# Mutating a minibinder against a DUF2442 protein

The target was a DUF2442 domain-containing protein from Pseudomonadota, possibly just one domain of it: MFYIKTIEPNAANYSIKITFSDNVTIIADFKELLEKGVMIALKNPATFNQVQIGHKGRSILWPEQDIDFCADSLRLKFYSSQAA

The starting design was a 93-residue minibinder: PSMSLEEARRELARAAKEKGPDSKESMEAAKNLIKAAKKALEALAEKKGGMDAEELEEKLRKLESIKSNFRLGLLPNGSVEEMNKKIDEILEN

Co-folded model of the target and the binder:
């Protein structure tokens, strides 16, 4: 099981650099997701940058928007692009 | 929490059909479905001989990951149907 050690949001391109407990780093690209549903609220750069690491590093979240993503799902979606 | 698991499934199916699986309505319905599934799982865990705390925590984590997978577009073909199948697998095993 992996947990998130650090996150570095970059609202200029709507990405979040995530480093996991095994020192793997991914770039979670949110540009496409921000056109979808409840995630549209994150298009405000100040809001995007408020992302936090969740309890025990098992998620990232925007608590005021009630938006979260579990670490395993983020790694699943974005890790393959880094390996390529 | 008054919404039954079955009501939550119907709500998601309707939202996805009417507004699309990427809509705000579908994502809220999916969140509510996972909330209902977690409550059903917790009720199962309260049964005598149901499951221990480690097993319950693992299953709750799996339910939460299904929500995130739906939001991230990771559920293949007919996302609603796959979400329901994965929930059923967790609640039955």

The site on the target combined helical residues (L33, V38, M39, A71 to L74, L76 and K77), strand residues (D66 and D68 to C70) and loop residues (M1, K36, G37 and R58). The binder faced it with its second and third helices and nearby loops.

All structures and binding outcomes here were computed, and none was checked by experiment. Each variant was built on the running best, initially the starting design, and compared with it. Mutations always refer to the binder.

## R61K+L74Y

R61K+L74Y was expected to reduce affinity. Binder R61, in helix 3, had rested against target M1, near the like-charged target R58. The binder's loop residue L74 had touched target S73, L76 and K77. Lysine kept the positive charge and tyrosine added bulk, but the variant could not be docked reliably, leaving the cause unclear.

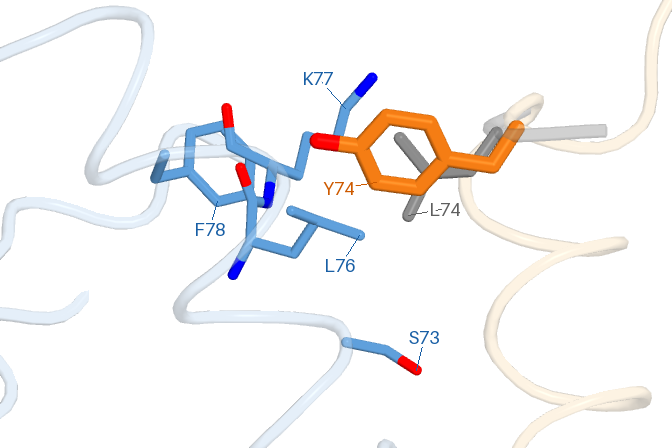
L74Y beside target S73, L76, K77 and F78, with the old side chain in gray, the new one in orange and target residues in blue. Each close-up shows one of several predicted models, with close polar atoms joined by dashes; the description keeps to bonds found in a majority of the models.

## K31N+S68L

With K31N+S68L, the modelled interaction got much weaker. Binder K31, in helix 2, had formed a salt bridge with target D66, while binder S68, in helix 3, had nestled against target C70 and hydrogen-bonded to its backbone. Asparagine lacks the charge and leucine the hydroxyl. Either loss could have mattered, and no dependable pose emerged.

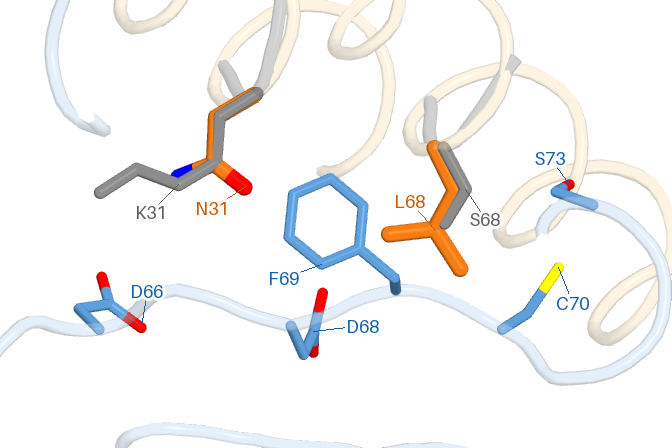
K31N+S68L laid onto the earlier design's pose, near target D66, D68, F69, C70 and S73.

## K67F+R71S

K67F+R71S was expected to reduce affinity sharply. Both original helix 3 residues had made salt bridges with target D68, and binder R71 had also bonded to that residue's backbone and lain against target F69. The variant's placement was uncertain. Losing the charge at 67, or the long side chain covering target F69, might have been responsible.

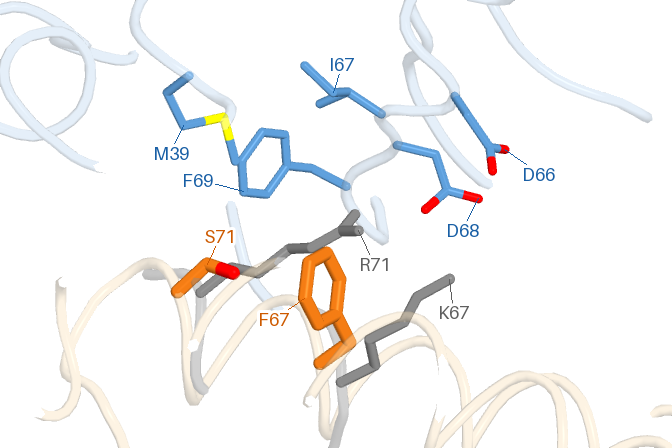
K67F+R71S near target M39, D66, I67, D68 and F69.

## S68D

S68D alone made the modelled interaction far weaker, and left no trustworthy pose. Serine's small hydroxyl can donate a hydrogen bond to a backbone such as that of target C70. Aspartate is larger, normally cannot donate, and would bring negative charge near target D68, so it probably fitted poorly.

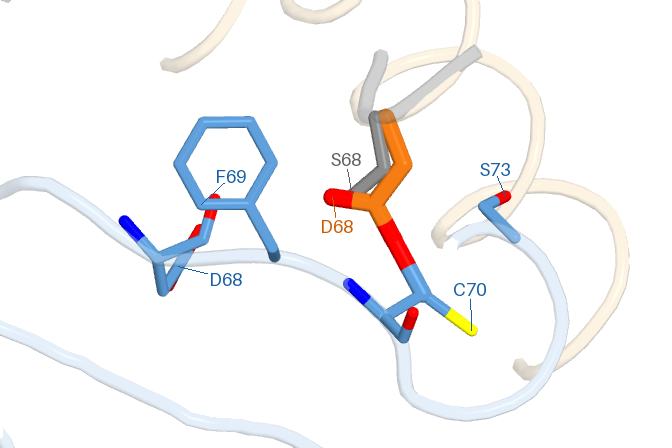
S68D beside target D68, F69, C70 and S73.

## D22Q

The modelled interaction got weaker with D22Q. The binder's loop residue D22 had formed a salt bridge with target K36 and a backbone-to-backbone hydrogen bond with target G37. Glutamine still touched target K36 but made neither bond. Binder M27 also slipped off target K36 and G37, and binder L72 off target L33, suggesting that the aspartate helped seat this edge.

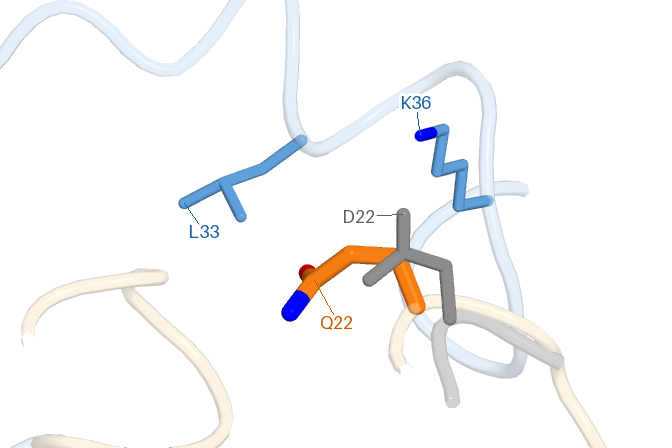
D22Q with target L33 and K36.

## S23H+S68N

A large drop in affinity was predicted for S23H+S68N. Binder S23, in a loop, had only grazed target G37, whereas binder S68 had bonded to the backbone of target C70. Asparagine can donate hydrogen bonds but needs more room than serine. Crowding was therefore plausible, though without a reliable pose the histidine could not be excluded.

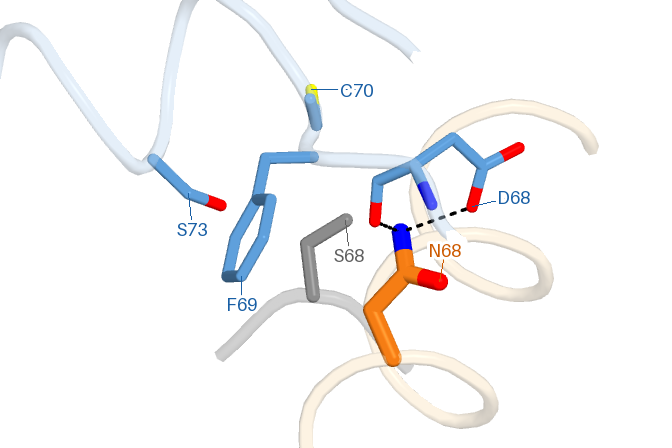
S68N beside target D68, F69, C70 and S73.

## L72V

L72V was expected to reduce affinity greatly. Binder L72, in helix 3, had sat among target L33, F69, S73, L74 and K77, with a backbone hydrogen bond to the last. The valine variant found no convincing pose. Valine is shorter and less suited to helices, so it probably left this largely hydrophobic pocket underfilled.

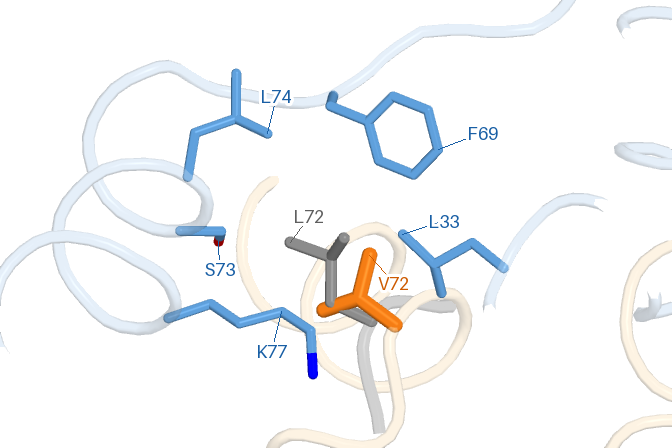
L72V laid onto the earlier design's pose, among target L33, F69, S73, L74 and K77.

## N69Y

N69Y left the modelled interaction about the same. Binder N69, in helix 3, had hydrogen-bonded to target S73, and tyrosine instead lay against target S73 and L76. Binder R61 lost touch with target M1, and binder S65 lost its backbone bond to target S73. The new packing may have offset these losses. The starting design remained the running best.

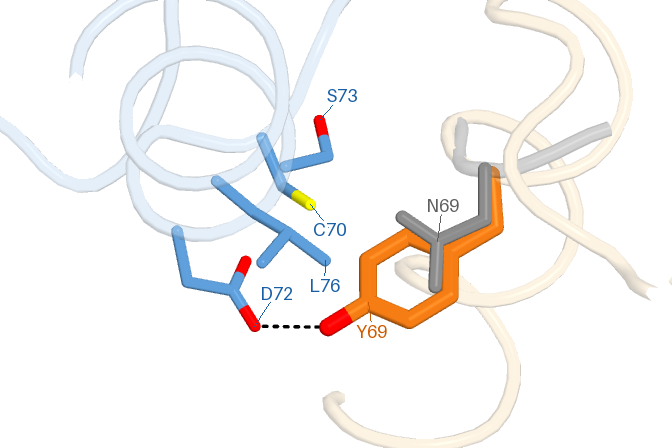
N69Y near target C70, D72, S73 and L76.

## D22A+S65D

Affinity was expected to fall with D22A+S65D. Alanine at 22 lost steady contact with the target, and binder M27 again left target K36 and G37. In helix 3, binder S65 had shared a backbone hydrogen bond with target S73, whereas aspartate sat near the like-charged target D72. New contacts from binder S68 to target S73 and binder R71 to target M39 apparently did not compensate.

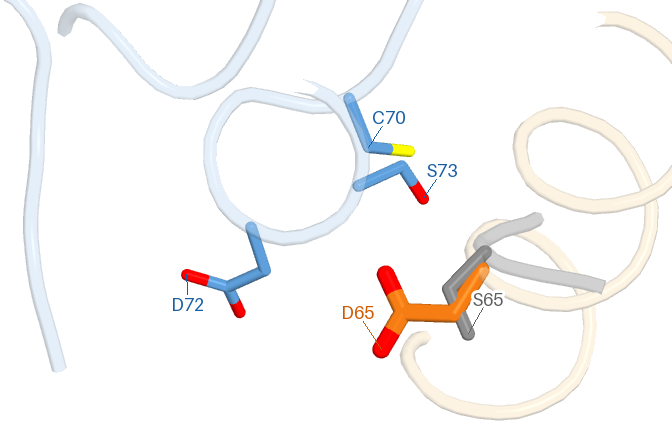
S65D near target C70, D72 and S73.

## R61Y+L72F

For R61Y+L72F, predicted affinity hardly moved, and the pair was not kept. Tyrosine at 61 removed a positive charge near target R58, packed against target R58, C70 and D72, and hydrogen-bonded to the last. Phenylalanine at 72 kept leucine's contacts and also reached target F78. Binder E57 and E58 gained salt bridges with target K56 and R58, respectively.

At the other edge, binder D22 lost its bond to target G37, and binder M27 left target G37 and M39. Gains and losses may have cancelled.

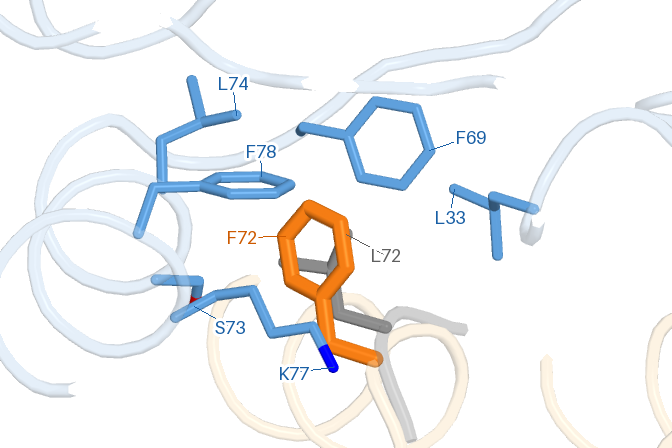
L72F among target L33, F69, S73, L74, K77 and F78.

## M27W+L72F

M27W+L72F weakened the modelled interaction and gave no well-defined pose. Binder M27, in helix 2, had lain across target K36, G37 and M39. Since phenylalanine had fitted the pocket at 72 in the previous variant, the bulky tryptophan was the likelier problem, although it was never tried alone.

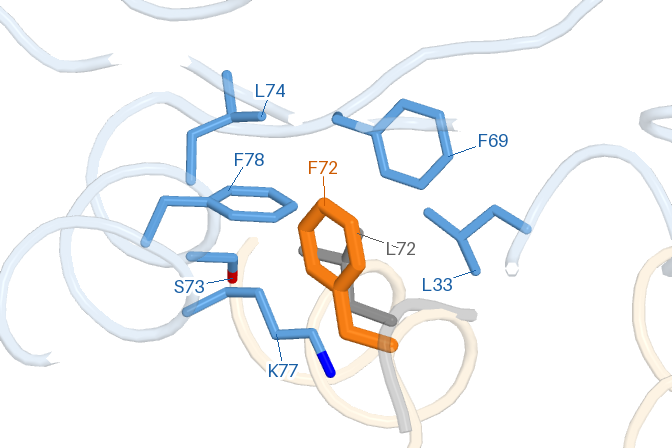
L72F with target L33, F69, S73, L74, K77 and F78.

## K24L+M27E

K24L+M27E was expected to leave affinity essentially unchanged and was set aside. In helix 2, binder K24 had touched target G37 and V38, while M27 had spanned target K36, G37 and M39. Both replacements touched only target V38. Binder D22 lost its bond to target G37, and binder R71 gained contact with target M39. These contacts did not fully explain the neutral result.

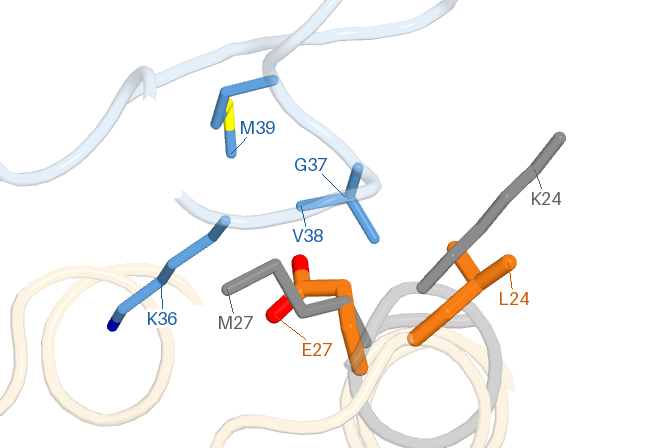
K24L+M27E beside target K36, G37, V38 and M39.

## E57D

E57D was expected to enhance affinity and became the running best. Binder E57, in helix 3, had made no consistent target contact, but aspartate formed a salt bridge with target R58. With the charge unchanged, the shorter side chain presumably placed its carboxylate better.

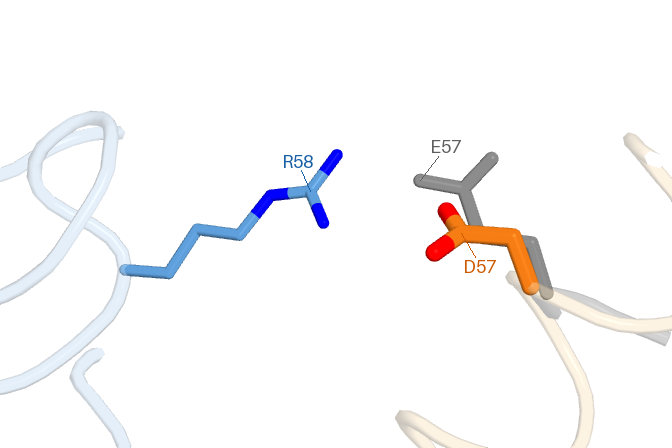
E57D with target R58.

## A53P+R61Y

Adding A53P+R61Y strengthened the modelled interaction, and both mutations were carried forward. Binder R61 had touched target M1 and R58, despite sharing the latter's charge. Tyrosine packed against target R58, C70 and D72, and hydrogen-bonded to the side chain and backbone of D72.

Position 53, in helix 3, made no steady target contact before or after. Tyrosine thus offered the more direct explanation, but proline could have contributed by shaping the helix.

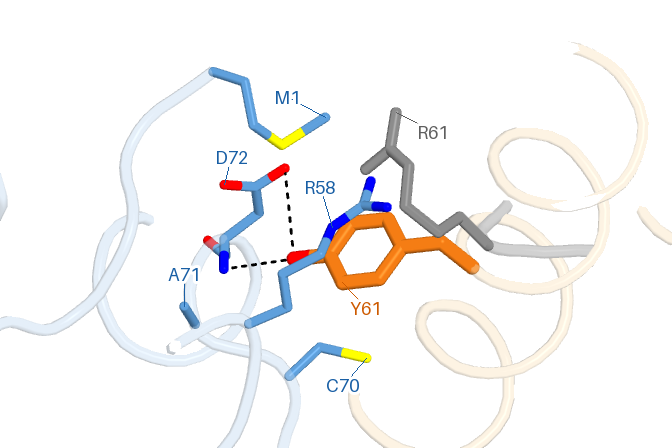
R61Y among target M1, R58, C70, A71 and D72.

## F70Y+R71M

The modelled interaction got stronger with F70Y+R71M, making this the running best. Neither ring at binder position 70, in helix 3, steadily touched the target. Methionine at 71 gave up arginine's hydrogen bond to the backbone of target D68 but stayed against target F69, while binder K31 gained a bond to the backbone of target D66. A long nonpolar chain may suit target F69, though neither mutation was isolated.

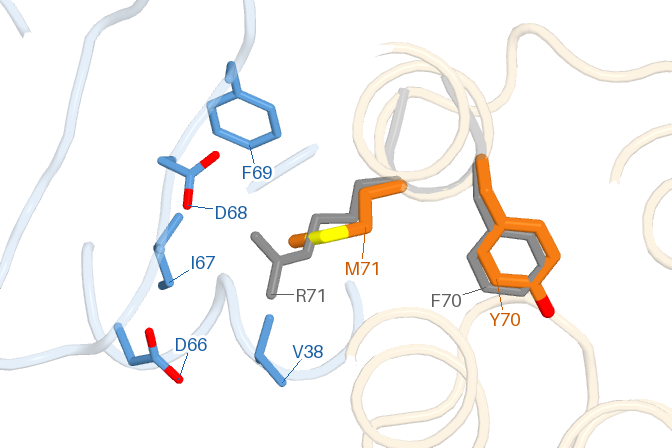
F70Y+R71M near target V38, D66, I67, D68 and F69.

## D52S+N69D

D52S+N69D made no appreciable difference to predicted affinity and was not adopted. The binder's loop position 52 had no steady target contact with either residue. Aspartate at 69 kept asparagine's hydrogen bond to target S73, which probably explained the similar result.

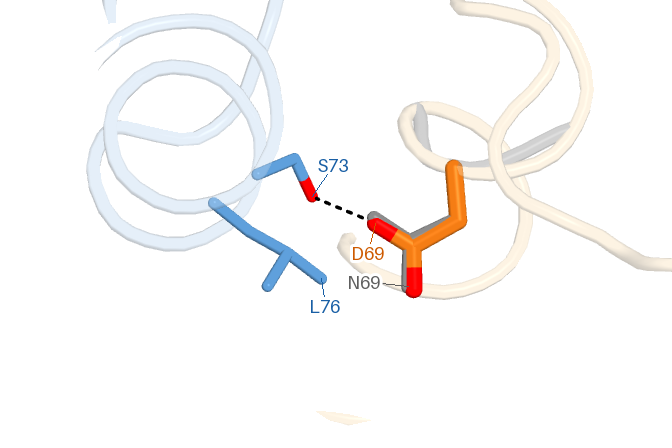
N69D beside target S73 and L76.

## The final design

The best design overall carried A53P+E57D+R61Y+F70Y+R71M. Its interface was modelled with confidence, and it was predicted to bind far more strongly than the starting design.

Its sequence was: PSMSLEEARRELARAAKEKGPDSKESMEAAKNLIKAAKKALEALAEKKGGMDPEELDEKLYKLESIKSNYMLGLLPNGSVEEMNKKIDEILEN

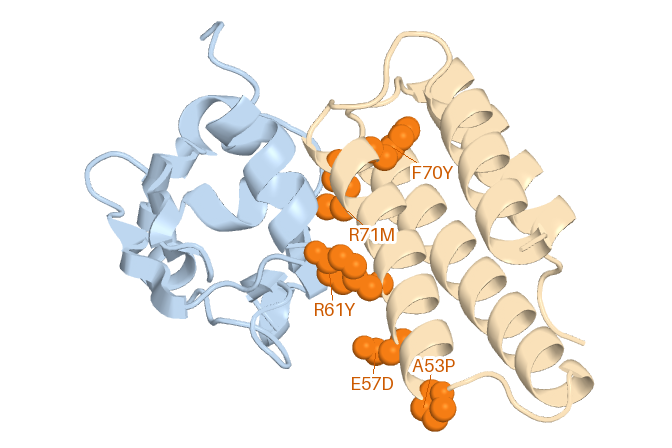
The final complex, with the target in pale blue, the binder in pale orange and side chains that differ from the start as orange spheres.

## What this target wants from a binder

At the center, the predictions favored serine at binder 68, against the backbone of target C70, and leucine at 72, in the pocket lined by target L33, F69 and L74. Every variant replacing that serine did much worse, as did valine at 72. Phenylalanine at 72 appeared to fit but brought no demonstrated gain.

Around target R58 and D72, they favored aspartate at binder 57 and, with less certain credit, tyrosine at 61. Methionine at 71 covered target F69, also as part of a paired change. The best design retained lysines at 31 and 67 opposite target D66 and D68, and leucine at 74 against target L76 and K77. Binder 69 accepted asparagine, aspartate or tyrosine.

At the edge formed by target K36 and G37, the predictions favored keeping aspartate at binder 22, while 24 and 27 tolerated some change. Weaker evidence, from paired mutations, argued against tryptophan at 27 and against an acid at 65, next to target D72.